# Fitting a nanobody to a UspA domain

A protein surface that mixes oily and charged side chains poses an awkward problem. A binder has to cover the hydrophobic groups without stripping water from their polar neighbours and leaving them unpartnered. The site here, on a UspA domain-containing protein from Bacteriovoracales, was such a surface, with leucine, isoleucine and phenylalanine lying among glutamates, lysines and histidines.

Target sequence: MKKIVLFSQLEEESLNQLKKIGTHMNVADFEFHLVHCHKIQVYMNELSLYSYPSEEQFEEMKKATDNILKQFANEMGLKHFHVHSFLDSDPKDRCSTFLEDIDANLCVVATRGKKGLDGVFESSFANHMNKYAPCDVLALRPAK

The starting binder was a 112-residue nanobody (VHH): EVQLVESGGGLVQAGGSLRLSCVASGIDLSSRYTAWYRQPPGNERDWVATILGKYIDYADSVKGRFTVSRDNAKNTLYLQMNSLEPEDTATYYCWDYYDQIWGQGTLVTVSS

Computed backbone of the complex, before any changes:
């Protein structure tokens, strides 16, 4: 069974764009992997450097994120799926490594389609996958 | 500039109810991954509930007692807290994932 990875930005519009995968394929024929990689945030105060989230904070974030992705997968009618939440200082690289680890056949990215800072940011992830992903890439665009 | 402002905290007897509000400006909450956190006195912030569009999740300690909701016309996130216990005493914060913005917090004190 071919493996398809759906990269989520944890934003409602991008999740709605991912739902469009059903117009391009029969979702019952594939094994889906829904992925979000949380970025390690580094803060500095006057006396110290610290990072967020801590291991305990991430476990709660992972539980909440996994449940949202499961709700989303069920709404899409996916028959064979797994959810994955990661924490890394370089989410793009971590996501590429995941594609290699599972021998993914296709990864799917969604864009918000709006111009501006948000649009540029999402294009950066899609551009990275187009250049460096070890599998085919499908970029979904917002509806007009 | 993105800003989150919480309100609705106060003193309440155990078993009572409160409704917290988080008013956002500079972002549209309807599309955002946002959450309620709380910080008990002398402790770290704990996750309470998360909302992303229609998808909602709760910490086990508050399931069945707390309800998150959103009024998109007012760009406001709510936390309805019922059957309050002294252990719910904390400063409550709303939080936006993408901009990593916290509100200033609103204090809830539950007396036994």
């Amino acid at each position: 069974m071919k493996k398809i990875v759906l990269f989520s930005q944890l934003e409602e519009e991008s999740l709605n764009q991912l739902k469009k995968i059903g117009t391009h394929m029969n979702v019952a024929d594939f094994e889906f992997h829904l992925v979000h990689c949380h970025k390690i945030q580094v803060y500095m105060n006057e006396l110290s450097l610290y990072s967020y989230p801590s291991e305990e904070q991430f476990e709660e974030m992972k539980k909440a994120t996994d449940n949202i992705l499961k709700q989303f997968a069920n709404e899409m009618g996916l028959k064979h799926f797994h959810v994955h939440s990661f924490l890394d200082s370089d989410p793009k690289d971590r996501c590429s490594t995941f594609l290699e680890d599972i021998d993914a056949n296709l990864c799917v990215v969604a864009t918000r389609g709006k111009k501006g800072l948000d649009g540029v940011f999402e294009s950066s992830f899609a551009n990275h996958m187009n250049k460096y992903a070890p599998c085919d890439v499908l970029a979904l665009r917002p509806a007009k | 500039e993105v800003q989150l402002v919480e309100s609705g905290g106060g003193l309440v007897q155990a078993g009572g109810s409160l409704r917290l509000s988080c008013v956002a400006s500079g972002i549209d909450l309807s599309s955002r991954y946002t959450a309620w956190y709380r910080q008990p006195p002398g402790n770290e912030r704990d996750w309470v509930a998360t909302i992303l569009g229609k998808y909602i999740d709760y910490a086990d300690s508050v399931k069945g007692r707390f309800t998150v909701s959103r009024d998109n016309a007012k760009n406001t996130l709510y936390l309805q807290m019922n059957s309050l216990e002294p252990e719910d005493t904390a400063t409550y914060y709303c939080w936006d994932y993408y901009d990593q913005i916290w509100g200033q917090g609103t204090l809830v004190t539950v007396s036994s």

All structures and changes in binding below came from computation, not experiment. Residues are numbered sequentially along each chain rather than by an antibody scheme. Each mutant was built on, and compared with, the best design so far, called the parent sequence.

## 1. Y33F

The binder's Tyr33, in the CDR1 loop, rested against the target's Leu10 and Ile68 and hydrogen-bonded to Thr65. Judged against the parent sequence, the Y33F mutant's predicted hold on the target was looser. Phenylalanine kept the hydrophobic contacts but could not make the hydrogen bond, suggesting that the hydroxyl was useful here.

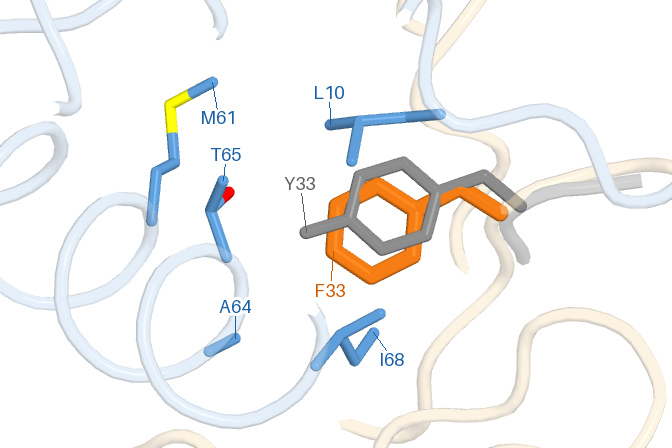
Y33F, with the old side chain in gray, the new one in orange, and target residues including Leu10, Thr65 and Ile68 in blue. Each close-up shows one of several predicted models, with close polar atoms joined by dashes; the text goes by what most predictions agree on, which may be fewer bonds.

## 2. S31G

Ser31, also in CDR1, formed a backbone-to-backbone hydrogen bond with the target's Glu12. The prediction was that S31G probably improved binding, and the mutant became the parent sequence. Glycine made the same bond, so the contacts did not explain the gain. Its greater backbone freedom may have let the loop settle more comfortably.

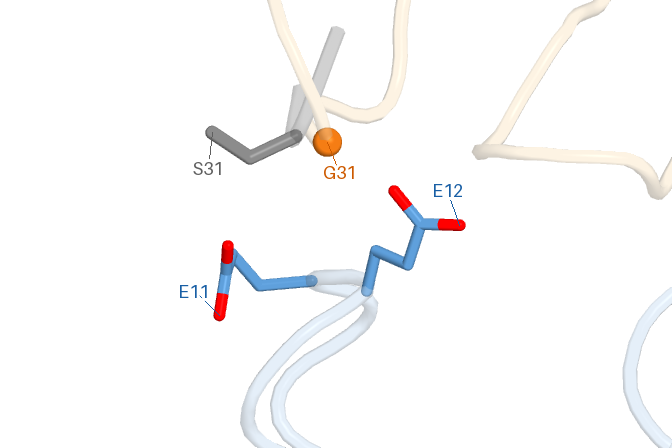
S31G beside the target's Glu11 and Glu12.

## 3. I56L

In CDR2, Ile56 used its backbone to hydrogen-bond to the target's Gln71. Once I56L was introduced, the modelled binding became neither tighter nor weaker, and the mutation was set aside. Leucine preserved the bond, which needed no particular side chain.

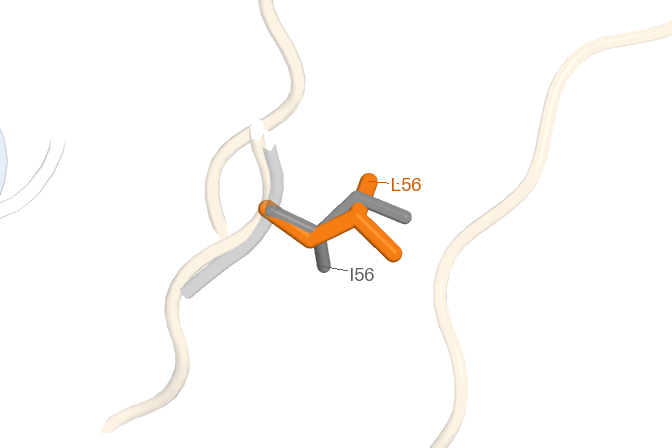
I56L, with no target residue near enough to be drawn.

## 4. D28T

Asp28 in CDR1 had no lasting contact with the target. D28T was computed to be binding-neutral and was not kept. Threonine found no partner either, and the binder's framework residue Trp47 stopped leaning on the target's Glu60 at no apparent cost.

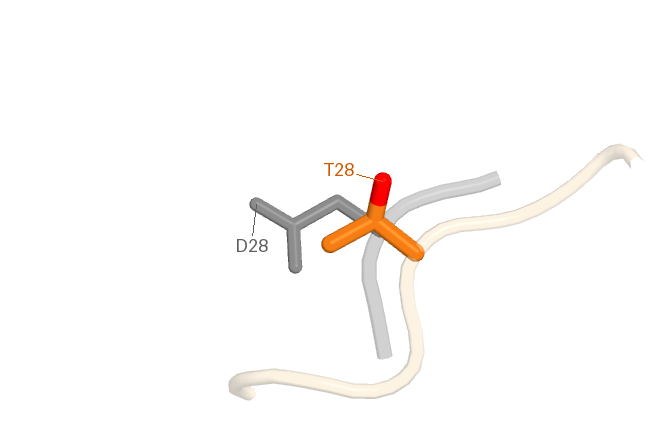
D28T, with no target residue within drawing range.

## 5. Y97L

Tyr97 in CDR3 lay against the target's Leu10, His36, His38 and Met61, and hydrogen-bonded to the histidines. In silico, Y97L was expected to raise affinity for the target, so it joined S31G in the parent sequence.

Leucine only grazed the target's Gln9, Leu10, His36 and His38. Elsewhere, the binder's Gln100 gained a hydrogen bond to the backbone of target Lys39, while binder Tyr33 traded its hydrogen bond with target Thr65 for a packing contact. The sparse contacts of Leu97 itself did not explain the gain, but a smaller residue may have let CDR3 sit better as a whole.

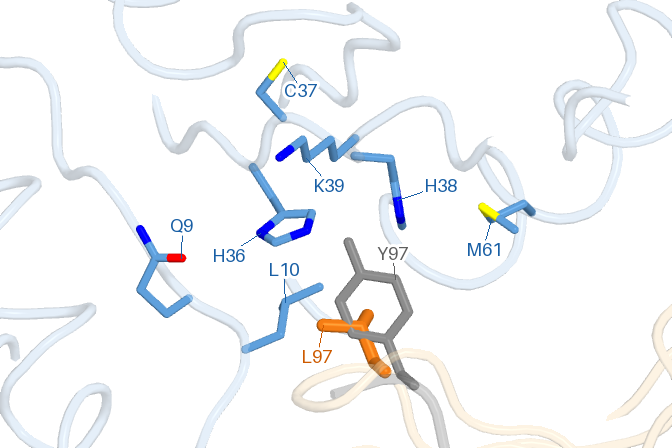
Y97L among target residues including Gln9, Leu10, His36, His38 and Met61.

## 6. Y55F

Tyr55 in CDR2 set its ring against the target's Ile68, Gln71 and Phe72 and hydrogen-bonded to Glu75. According to the prediction, Y55F made the binder no better or worse at holding the target, and tyrosine stayed. Phenylalanine retained the packing without the hydrogen bond, implying that the ring mattered more than the hydroxyl. A surface hydrogen bond often adds little because water can take its place.

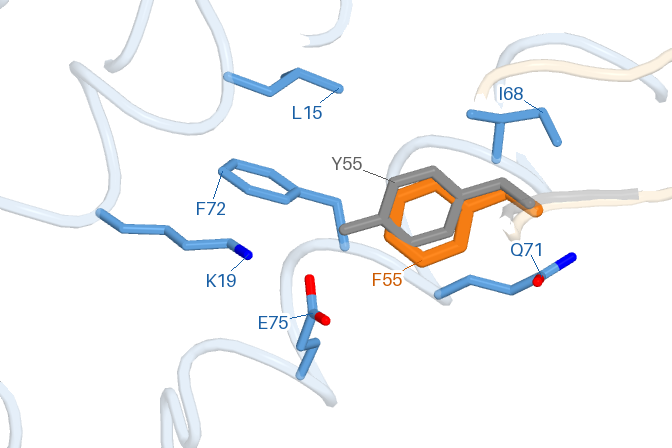
Y55F near the target's Ile68, Gln71, Phe72 and Glu75.

## 7. L52I

Leu52 in CDR2 nestled against the target's Leu10, Glu11, Glu12 and Leu15. Compared with the parent sequence, the L52I mutant had a looser computed grip. Isoleucine reached target Ile68 but lost Glu12 and Leu15, and the binder's Tyr33 came away from target Thr65. As the two residues are isomers, the likely cause was shape: isoleucine branches closer to the backbone.

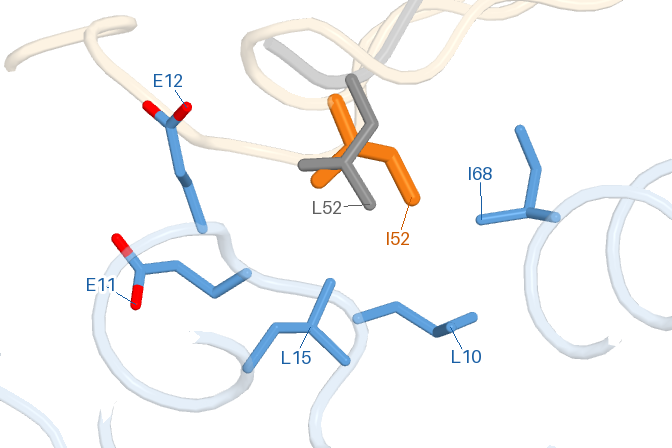
L52I with the target's Leu10, Glu11, Glu12, Leu15 and Ile68.

## 8. Y55R

Y55R put a positive charge in place of the CDR2 tyrosine that touched the target's Ile68, Gln71, Phe72 and Glu75. By prediction, it probably impaired binding severely.

Arginine formed a salt bridge with Glu75 and stayed against Ile68 and Gln71, but lost Phe72. Among other shifts, the binder's Lys54 gave up its own salt bridge to Glu75. The mutant thus seemed merely to exchange one ion pair for another while sacrificing aromatic packing.

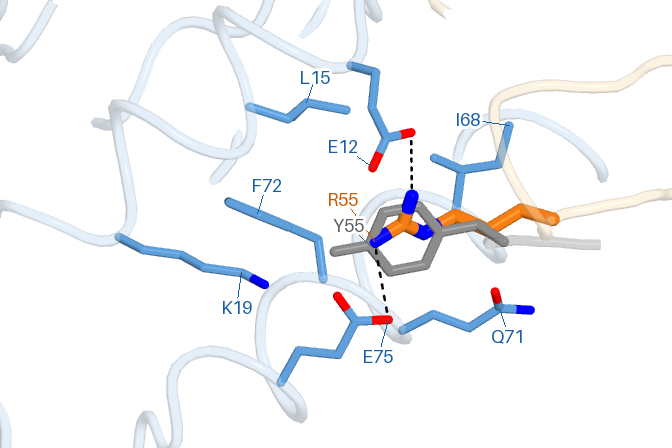
Y55R facing target residues including Lys19, Ile68, Gln71, Phe72 and Glu75.

## 9. Y33F and Y55D

This mutant changed binder Tyr33, which lay on the target's Leu10 and Thr65, and binder Tyr55, which met Ile68, Gln71, Phe72 and Glu75. With Y33F and Y55D introduced, the nanobody became a far weaker binder in the prediction.

The complex could not be placed reliably, so there were no new contacts to read. Y33F had already been unfavorable alone, and aspartate plausibly added to the damage by replacing a ring with a negative charge near target Glu75. Their shares could not be separated.

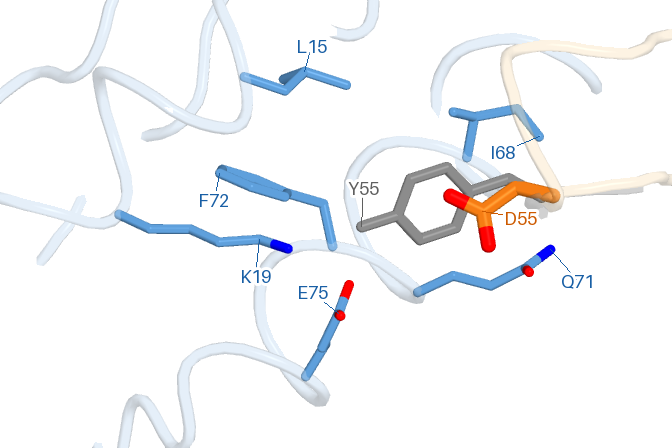
Y55D, with the mutant overlaid on the earlier design's pose, near the target's Ile68, Gln71, Phe72 and Glu75.

## 10. I56V

I56V shortened the CDR2 residue whose backbone bonded to the target's Gln71. The mutation was neutral for predicted binding, so isoleucine remained. The bond survived with valine as it had with leucine, suggesting that the exact aliphatic side chain mattered little.

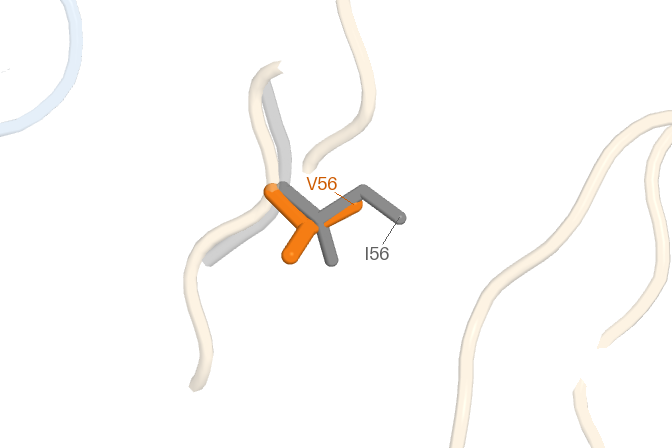
I56V, with no target residue close enough to appear.

## 11. D57Y and Y98N

Asp57 in CDR2 touched and hydrogen-bonded to the target's Asn67, while Tyr98 in CDR3 only brushed target Asp118. In silico, D57Y and Y98N together were expected to raise affinity, and both entered the parent sequence.

Tyr57 spread along the target helix over Lys63, Ala64 and Asn67, and Asn98 hydrogen-bonded to the backbone of target Gln9 and Leu10. The binder's Tyr33 and Tyr55 also gained packing against target Ile68 and Glu75, respectively. Broader coverage of the helix, the new bonds to the loop, or both could have been responsible, since neither mutation was tried alone.

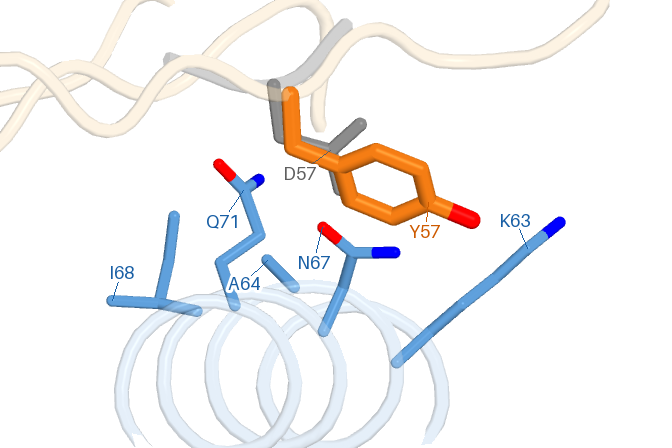
D57Y alongside target residues including Lys63, Ala64 and Asn67.

## 12. L97T

In the updated parent sequence, Leu97 of CDR3 sat against the target's Leu10. According to the prediction, L97T made the binder worse at holding the target. Threonine lost Leu10 and only skimmed target His38. Nearby, binder Tyr33 regained hydrogen bonding to target Thr65 but left Ile68. The short, polar side chain was probably a poor substitute for leucine's hydrophobic tip.

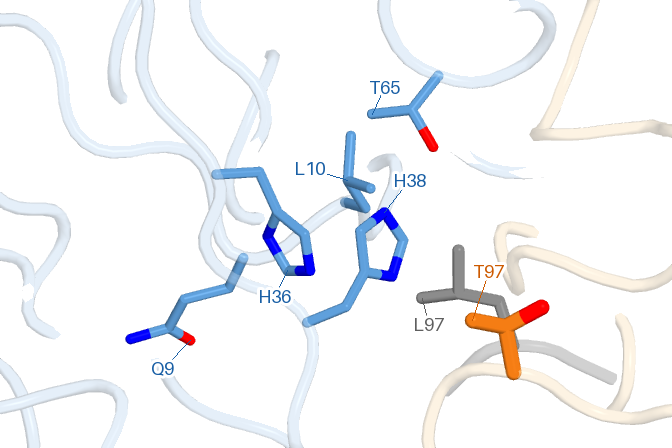
L97T near the target's Gln9, Leu10, His36, His38 and Thr65.

## 13. L97I

L97I replaced the same leucine, resting on target Leu10, with its isomer. Against the parent sequence, this mutant's modelled hold was looser. Isoleucine also missed Leu10 and made only glancing contact with target His38, while the binder's Tyr33 and Thr50 both lost target Ile68. Hydrophobicity alone was apparently insufficient. Threonine and isoleucine both branch at the beta carbon, a shape that may have fitted poorly here.

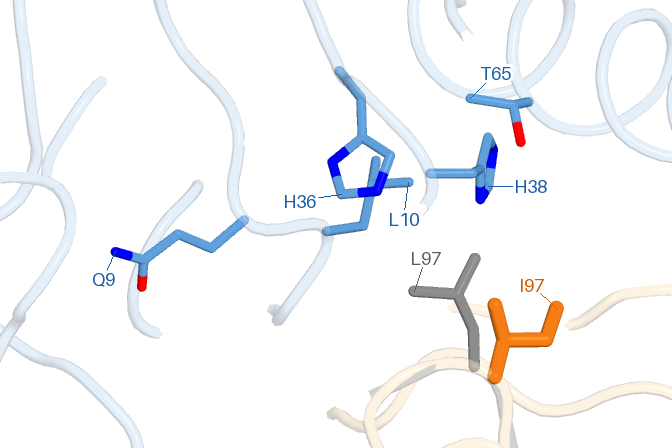
L97I near the target's Gln9, Leu10, His36, His38 and Thr65.

## 14. Y33W and T50V

Binder Tyr33 now lay against the target's Leu10, Thr65 and Ile68, and Thr50 in CDR2 also touched Ile68. Together, Y33W and T50V were a large loss for predicted binding.

Tryptophan kept Leu10 and Ile68 but exchanged Thr65 for target His38, and valine met target Ala64 instead of Ile68. The binder also lost the contacts of its Leu52, Leu97 and Gln100 with target Glu12, Leu10 and Lys39, respectively. The bulky indole may have displaced its neighbours, although valine could have shared the blame.

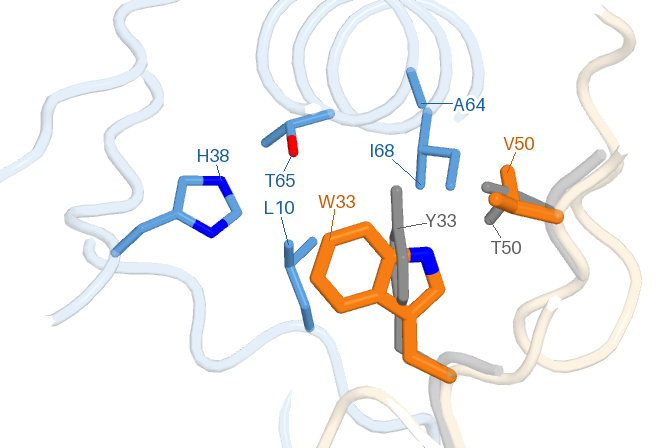
Y33W and T50V with the target's Leu10, His38, Ala64, Thr65 and Ile68.

## 15. Y33H

Y33H placed a smaller, more polar ring where the CDR1 tyrosine spanned the target's Leu10, Thr65 and Ile68. Once it was introduced, the computed binding became much weaker. Histidine held on to Leu10 alone, and the binder's Thr50 and Tyr55 lost target Ile68 and Leu15, respectively. New contacts from binder Tyr37 and Trp95 to target Tyr52 did not compensate. Histidine seemed too small or too polar for this patch.

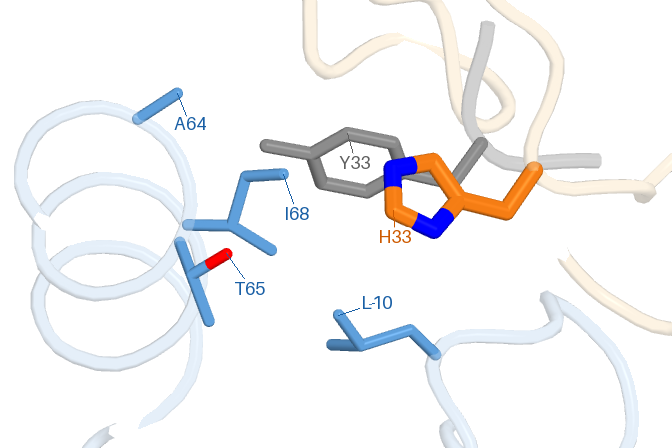
Y33H beside the target's Leu10, Ala64, Thr65 and Ile68.

## 16. Y33T

Y33T removed the same CDR1 ring from the target's Leu10, Thr65 and Ile68 altogether. It was a loss for modelled binding. Threonine gave up the packing but hydrogen-bonded to the backbone of Leu10, which may explain why it cost less than histidine had.

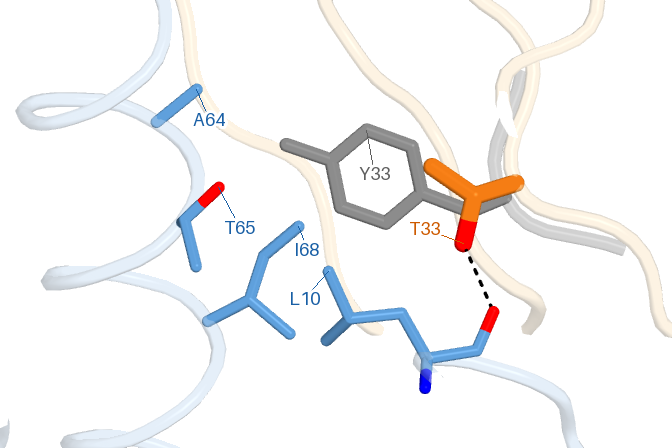
Y33T beside the target's Leu10, Ala64, Thr65 and Ile68.

## 17. G53P

Gly53 in CDR2 made only faint contact with the target's Glu12. In silico, G53P was expected to lower affinity sharply. No dependable bound arrangement emerged, so contacts offered no explanation. Proline restricts the backbone where glycine frees it, and it may have distorted the loop carrying the binder's Leu52 and Tyr55.

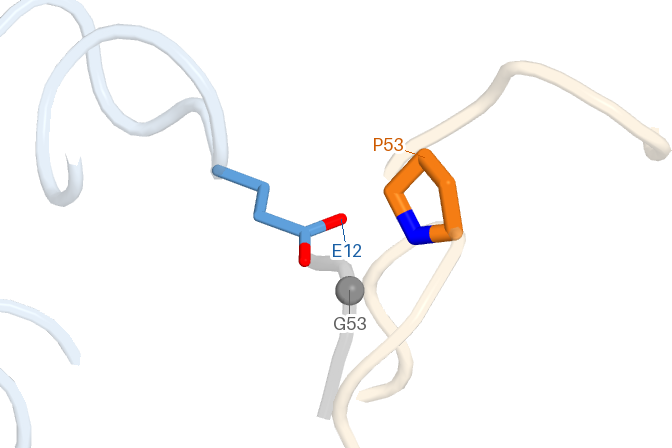
G53P next to the target's Glu12.

## 18. Y55L

Binder Tyr55 lay against the target's Leu15, Ile68, Gln71, Phe72 and Glu75, hydrogen-bonding to the last. According to the prediction, Y55L made the binder far worse at holding the target. Leucine kept only Ile68 and Gln71, and other contacts shifted, with binder Leu52 also losing Leu15. Like arginine, and unlike phenylalanine, leucine failed to engage Phe72, which pointed to a need for an aromatic ring.

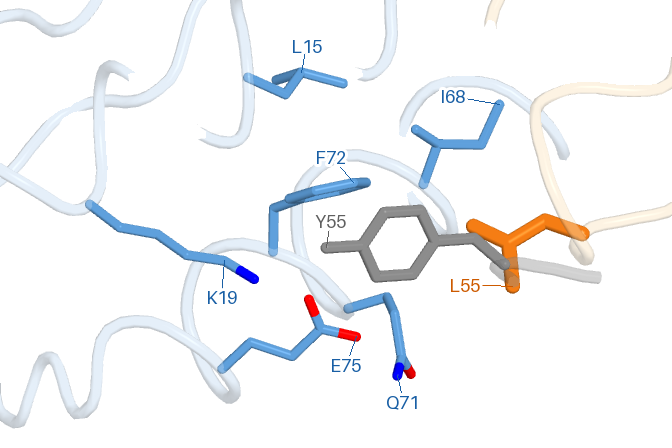
Y55L among target residues including Leu15, Ile68, Gln71, Phe72 and Glu75.

## The final design

The best design was mutant 11, carrying S31G, D57Y, Y97L and Y98N. It was predicted to bind far better than the starting nanobody, and its interface was modelled with confidence.

Final sequence: EVQLVESGGGLVQAGGSLRLSCVASGIDLSGRYTAWYRQPPGNERDWVATILGKYIYYADSVKGRFTVSRDNAKNTLYLQMNSLEPEDTATYYCWDLNDQIWGQGTLVTVSS

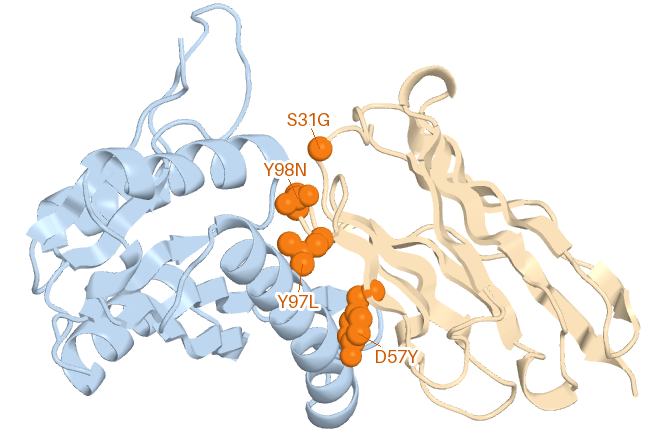
The final complex, with the target in pale blue, the binder in pale orange, and the side chains that differ from the start as orange spheres.

## What this target wants from a binder

The predictions favored a core of binder Tyr33, Leu52 and Tyr55 covering the target's Leu10, Leu15, Ile68 and Phe72. Tyrosine beat every alternative tried at position 33, whereas position 55 accepted either tyrosine or phenylalanine. At binder positions 52 and 97, both beside target Leu10, leucine was preferred to isoleucine, and at 97 also to threonine and tyrosine.

Around that core, the predictions favored glycine at binder positions 31 and 53. They also favored Tyr57 and Asn98 as a pair, offering a ring to the target helix and an amide to the target's loop backbone. Binder positions 28 and 56 tolerated the substitutions tried.

The changes to avoid, on these predictions, were removing the aromatic ring at 55, replacing the tyrosine at 33, putting beta-branched residues at 52 or 97, and placing proline at 53.